# Side-chain swaps in a minibinder against a Flavobacterium DUF1311 protein

A tryptophan, contacted by both binder helices, marks this site on a DUF1311 domain-containing protein from an unclassified Flavobacterium. The binder has 73 residues. All structures and binding effects reported here are computed, and none is measured.

Target sequence (possibly one domain of the protein): MFKKSFFVWVSMFWFEVICGQTQATLDSLMVEYNECLSVRKDRVNCTKELFWAYQDLQFDFHNQAIKRLDSINQKKKNLECREWIGTKDFFVGNEIIKFQRKHPNEKISAPSKAAENDAYIAFKNICDFIMIRLKRLMVEIESSK

Starting binder: RRRRRRRRELRRELKRLQREIFDEFEDILADVRRDGERDGNDDEAPPLESFIFSIFLFIFYELDLIYLEVSSE

Predicted starting complex, target first:
């Protein structure tokens, strides 16, 4: 006889086997993010925390993707990662500058009510940019197996 | 084992520092824009803001590179 909680646990284990551990990690972060949105009612800071989590995950996925490569290809991939980091930091800076030019004297992490939606969009754009890299790394991790 | 623990601690410290720098940069930018508008110096505020922004990008990028090196094991 299957209890509801046992069936949920078995289904979650089976999901991880099918989707891989990287997708399960992303899904877990999205659960935390959606929980933050529903509880804290501060979607700017929830999205800022997601941005930090995605940055951490990018490093973890990169290290997984290169783990089985020889040293020459590891060096090439590390250079590629450095270049992406530079592009990402420039993208982050541009979103902050766009906000500051539209809302002078405001902090993007603690905006007024009038600027709140623009701050949220800025962090969301940053998260979406990083997600593109994360999805590429997920493909590379799968093909390295 | 002590090396792996030290590296995890270093990674956490680097990320904490990077978050603090991000927050301080937000404060500095807001203050620079406020002072510039008080003086009515709209055309000159972007050059100072751009300089501070460039310093932030450099520091933030260097911390990311250090983090990449520390996390590669």

Binder helix 1 runs from that tryptophan, target W52, past I96 to the target loop spanning P104 to S109. Helix 2 lies against target I97, D89, I85 and F59. The starting binder is the first running best.

## Trial 1: F53I, L65W

The F53I/L65W variant will presumably bind far more weakly than the running best. Binder F53 rests on target G93 and I97, and binder L65 on target R82. The variant has no reliable pose, so its contacts cannot explain the result.

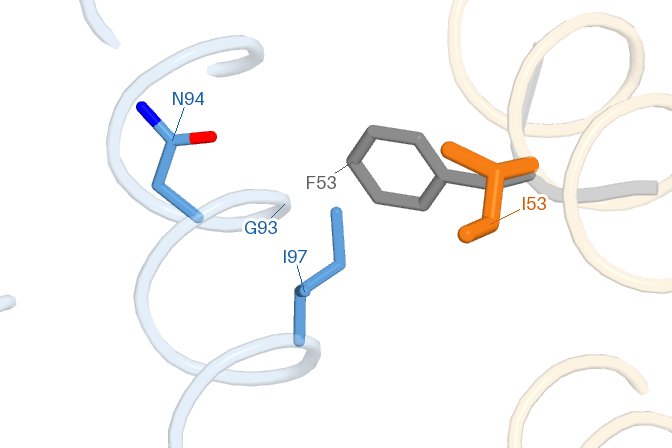
F53I near target G93, N94 and I97, with the old side chain gray, the new one orange and target residues blue. Each close-up shows one of several predicted models, with close polar atoms joined by dashes; the discussion ignores those that don't recur across predictions.

## Trial 2: R33Y, L48A

R33Y with L48A is expected to improve binding greatly. Binder R33 touches only target P104, whereas tyrosine also lies against Q100 and R101. Binder E49 gains a salt bridge to target R101. An aromatic ring plausibly suits this spot better than a positive charge beside another arginine. Position 48 has no steady contact in either form, although its contribution is not isolated. Both swaps carry forward.

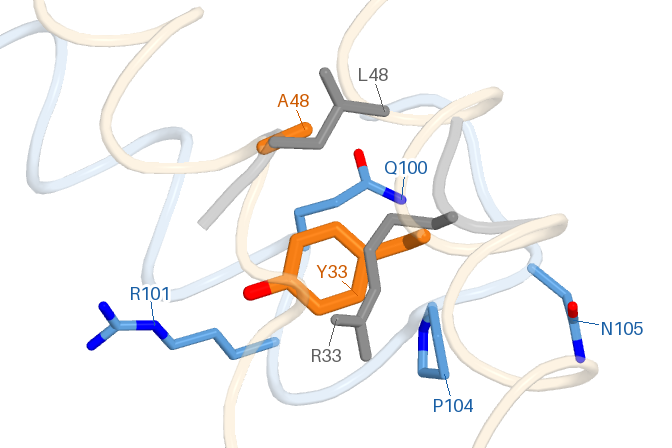
R33Y and L48A, with target Q100, R101, P104 and N105.

## Trial 3: K15L, Q18I, R19F, E26S

Together, these swaps are expected to weaken the complex sharply. Binder positions 15, 19 and 26 lose salt bridges to target D56, E49 and K48, respectively, while I18 and F19 still touch target W52. Binder S26 hydrogen-bonds to target Q100 and the I108 backbone. The lost charge pairs may outweigh those bonds and the new salt bridges from binder R11.

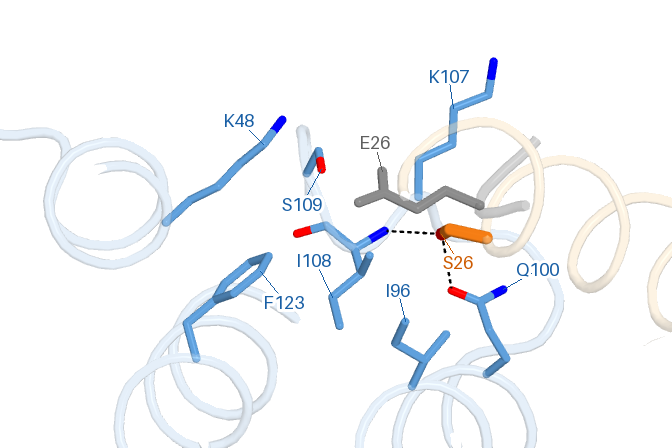
E26S, with target K48, Q100, I108, S109 and neighbors.

## Trial 4: K15R, F22M, L68M, S72A

The predicted outcome of these swaps is a gain of affinity. Binder R15 keeps the salt bridge to target D56 and adds contact with W52. Binder M68 extends beyond target F59 and C81 to N78 and R82, perhaps because methionine is longer and more flexible. Binder M22 retains only target I96 and F123 from the phenylalanine's broad footprint, and position 72 still only grazes target N63. No swap can be credited alone, and all four carry forward.

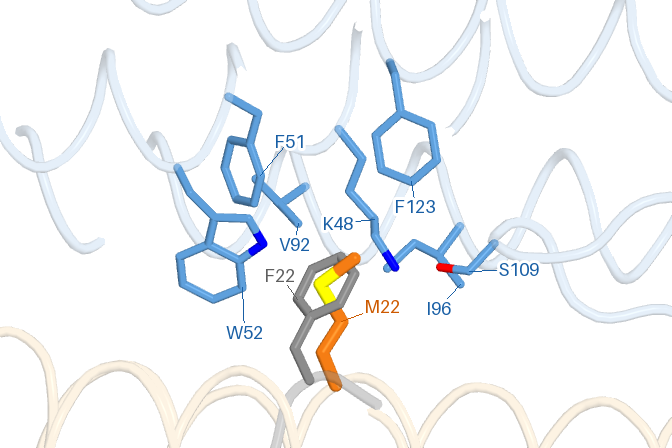
F22M, with target F51, W52, I96, F123 and neighbors.

## Trial 5: A30D, L57V, Y61L, M68V

With these swaps in place, the modelled binder underperforms the running best. Binder V57 no longer reaches target F90, V68 keeps only target F59, and L61 lacks the tyrosine's hydrogen bond to the target R82 backbone. Position 30 moves from target N105 to K107. The shorter side chains probably cover less of the target helices.

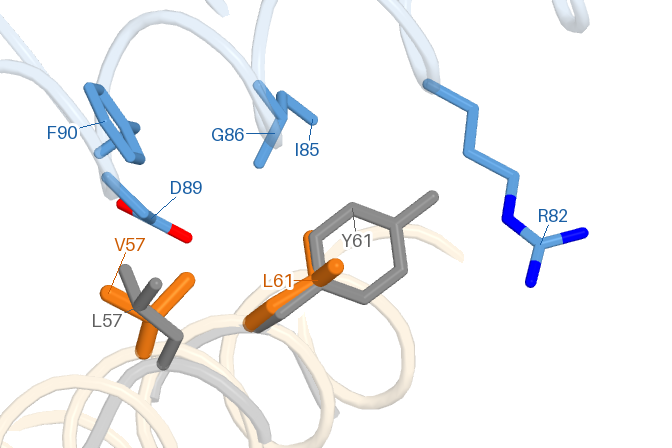
Y61L and L57V, with target R82, I85, G86, D89 and F90.

## Trial 6: P47E, E69K

The P47E/E69K variant will presumably bind on par with the running best, which is retained. Neither position holds a steady target contact before or after, which may explain why even a charge reversal is tolerated.

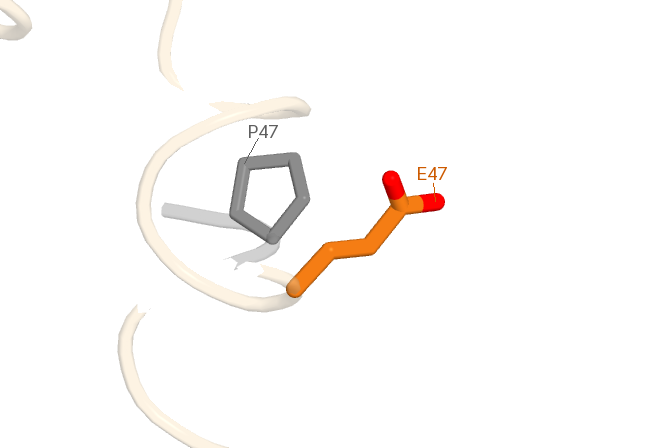
P47E, with no target residue close enough to draw.

## Trial 7: D23P, A30V, D64Q, Y67R

This set is expected to weaken binding severely. In the running best, binder D23 and D64 pair with target K107 and K88, A30 touches target N105, and Y67 contacts target D56 and F59. No dependable pose emerges for the variant. Proline may disrupt helix 1, but the cause is unresolved.

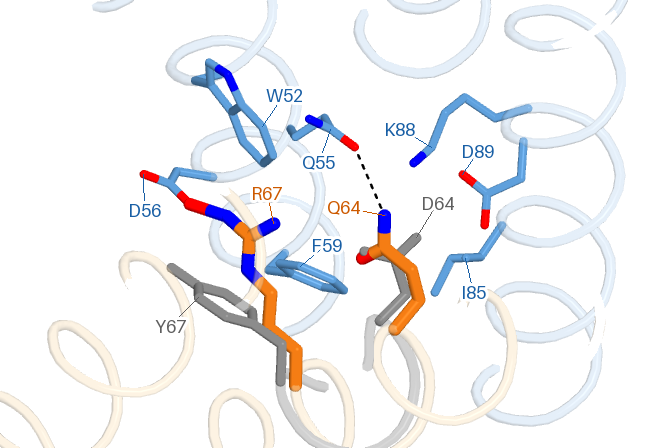
D64Q and Y67R, with target D56, F59, K88, D89 and neighbors.

## Trial 8: E26K, Y33R, F53Y, A72H

These swaps are expected to leave the complex much weaker. Binder K26 loses the glutamate's hydrogen bonds to target Q100 and S109 and sits against K107, a like charge. Binder R33 keeps target P104 but gives up Q100 and R101. Binder Y53 trades target F90 for a hydrogen bond to the N94 backbone, and H72 bonds to target N63. The new bonds apparently do not offset the losses.

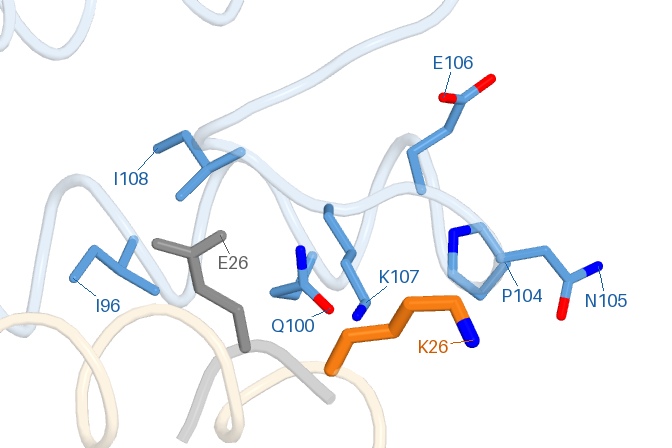
E26K, with target Q100, K107, I108 and neighbors.

## Trial 9: E26D, L57A

For E26D with L57A, the prediction is a loss of affinity. Binder D26 preserves the glutamate's contacts and adds hydrogen bonds to target Q100 and the I108 backbone. Binder A57 loses both target D89 and F90. That lost packing is the likelier cause, although the swaps are not tested separately.

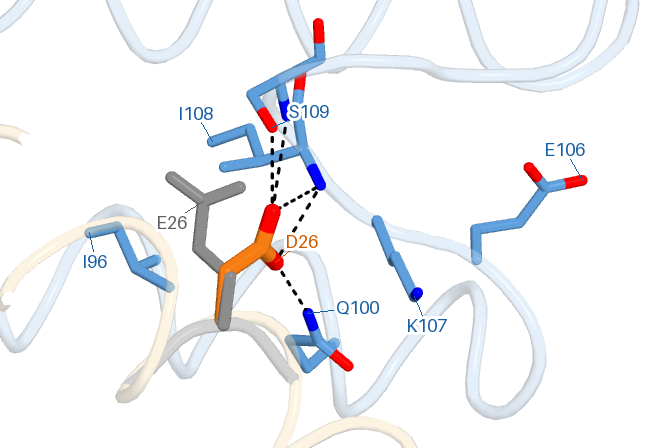
E26D, with target Q100, K107, I108, S109 and neighbors.

## Trial 10: A30S, D31A

With A30S and D31A in place, the modelled binder matches the running best, which stays. Binder A30 rests on target N105, while serine only brushes that loop. Position 31 has no steady contact either way. The alanine's contact therefore seems to contribute little.

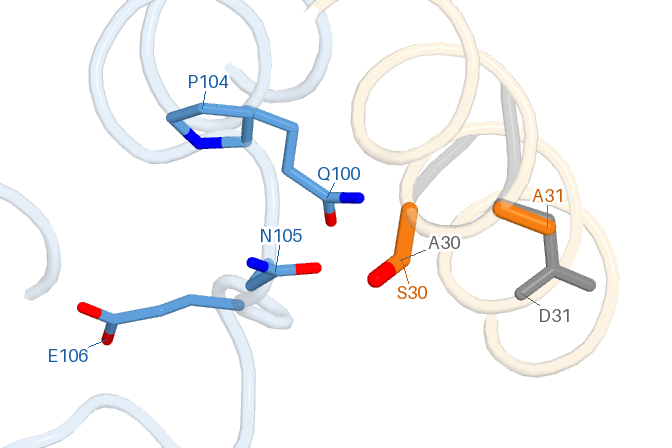
A30S and D31A, with target Q100, P104, N105 and E106.

## Trial 11: E9R, A30S

The E9R/A30S variant will presumably bind about as well as the running best and is not adopted. Binder position 9 makes no lasting contact with either charge. Binder S30 again skims target N105 and its neighbors, supporting tolerance of a small polar residue here.

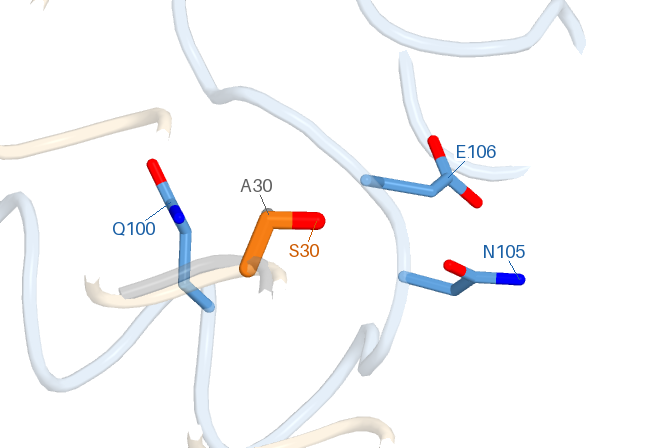
A30S, with target Q100, N105 and E106.

## Trial 12: E26R, D27K, E49R, F53Y

This combination is expected to weaken binding drastically. Binder E26 and D27 lie against target K107, binder E49 pairs with target R101, and F53 covers target G93. The variant yields no trustworthy pose. Repulsion between the new positive charges and these basic target residues is a plausible reason.

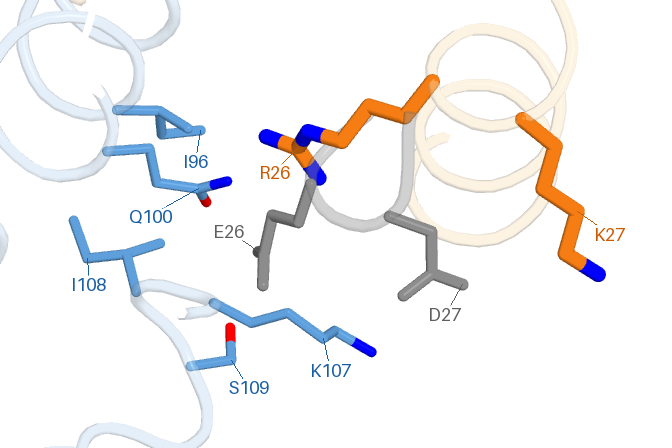
E26R and D27K laid onto the earlier design's pose, with target Q100, K107, S109 and neighbors.

## Trial 13: R15Y, R34Y, F60L, D64N

These swaps are expected to weaken the complex. Binder Y15 touches target W52 and D56 but cannot form the salt bridge, L60 loses target W52, and Y34 only grazes target N105. Binder N64 replaces an unfavorable like-charge approach to target D89 with a hydrogen bond, but forfeits the K88 salt bridge. The lost charge pairs and aromatic packing may all contribute.

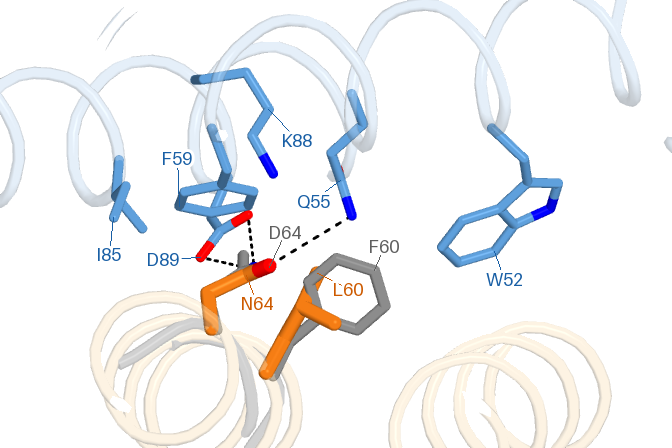
D64N and F60L, with target W52, K88, D89 and neighbors.

## Trial 14: R19W, L57K, Y61L, L65R

The predicted outcome here is a large loss of affinity. Binder W19 stays on target W52 but loses the salt bridge to target E49. Binder K57 keeps only target F90, and L61 only target I85. Binder R65 brings a positive charge beside target R82. Thinner packing and poorer charge matching probably combine.

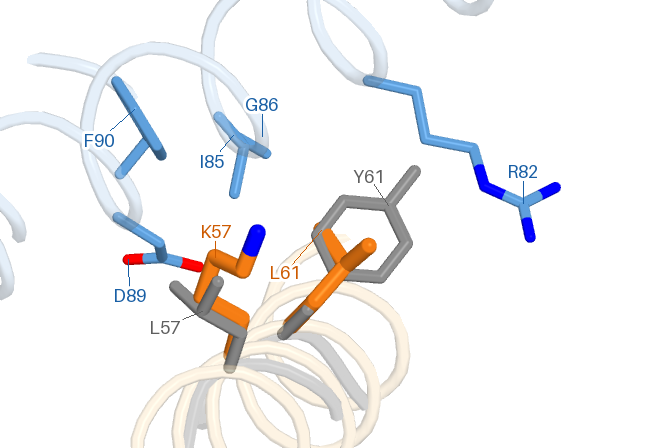
Y61L and L57K, with target R82, I85, G86, D89 and F90.

## Trial 15: F25M, D27R

With F25M and D27R in place, the modelled binder is level with the running best, which stands. Binder M25 keeps target I97 but loses I96, and R27 gives up the salt bridge to target K107. These contacts seem dispensable, suggesting that position 27 alone does not explain trial 12.

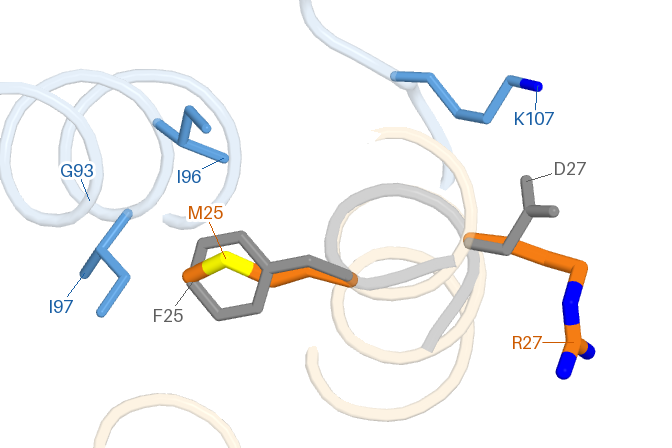
F25M and D27R, with target G93, I96, I97 and K107.

## Trial 16: I21V, D35E

The I21V/D35E variant will presumably bind much like the running best and does not replace it. Both swaps are conservative, and neither position engages the target steadily before or after.

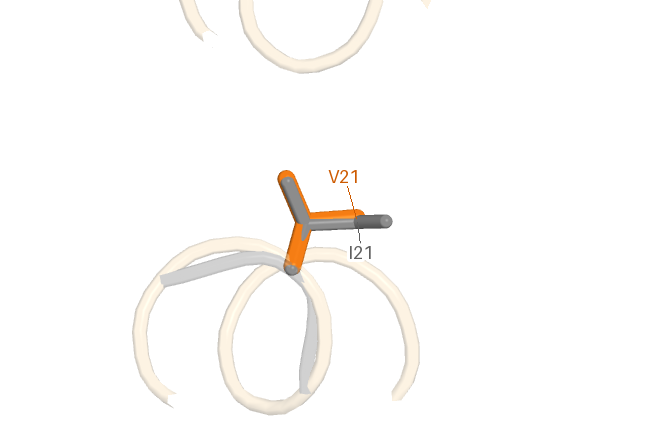
I21V, with no target residue near enough to show.

## Trial 17: E26A, L29F, Y61E, Y67N

This group is expected to weaken binding. Binder A26 loses the hydrogen bonds to target Q100 and S109, and E61 only skims the target I85 and G86 surface that tyrosine covers. Binder N67 keeps target F59 but loses the hydrogen bond to D56. Binder F29 adds target Q100 to its I97 contact, apparently too little to compensate.

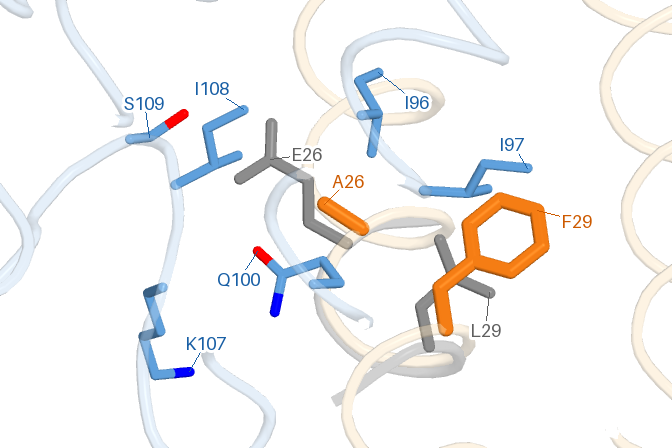
E26A and L29F, with target I97, Q100, S109 and neighbors.

## Overall best design

The best design is that of trial 4, carrying K15R, F22M, R33Y, L48A, L68M and S72A. It is predicted to bind far better than the start, with a confidently modelled interface.

Final binder: RRRRRRRRELRRELRRLQREIMDEFEDILADVYRDGERDGNDDEAPPAESFIFSIFLFIFYELDLIYMEVSAE

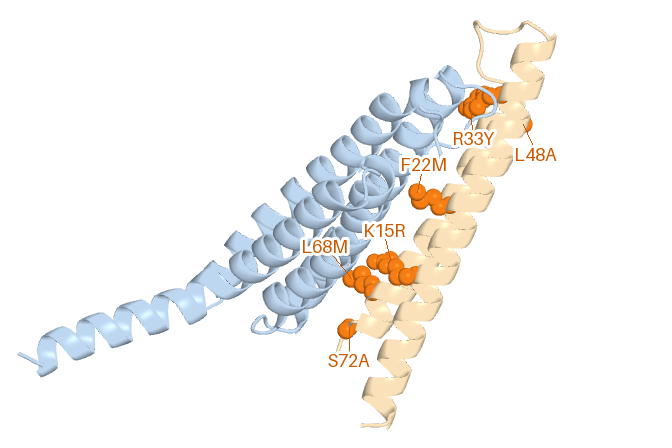
The final complex, with the target pale blue, the binder pale orange and side chains that differ from the start as orange spheres.

## What the target wants

Because every trial combines swaps, individual preferences are inferences. On helix 1, the predictions favor positive residues at 15 and 19, which flank target W52 and pair with target D56 and E49. They also favor methionine at 22 against target I96 and F123, glutamate at 26 for hydrogen bonds to target S109, and tyrosine at 33 across target Q100, R101 and P104.

On helix 2, they favor sizeable hydrophobic or aromatic side chains: binder F53, L57, F60, Y61, L65, Y67 and M68. Acidic residues at binder 49 and 64 complement target R101 and K88.

Binder positions 9, 21, 31, 35, 47 and 69 tolerate the swaps tried, as do 25 and 27 together, and 30 accepts serine. The predictions argue against shrinking the helix 2 contact residues, removing the charge at 15 or 19, placing proline at 23, and putting positive charge at 26, 33, 49 or 65, near basic target residues.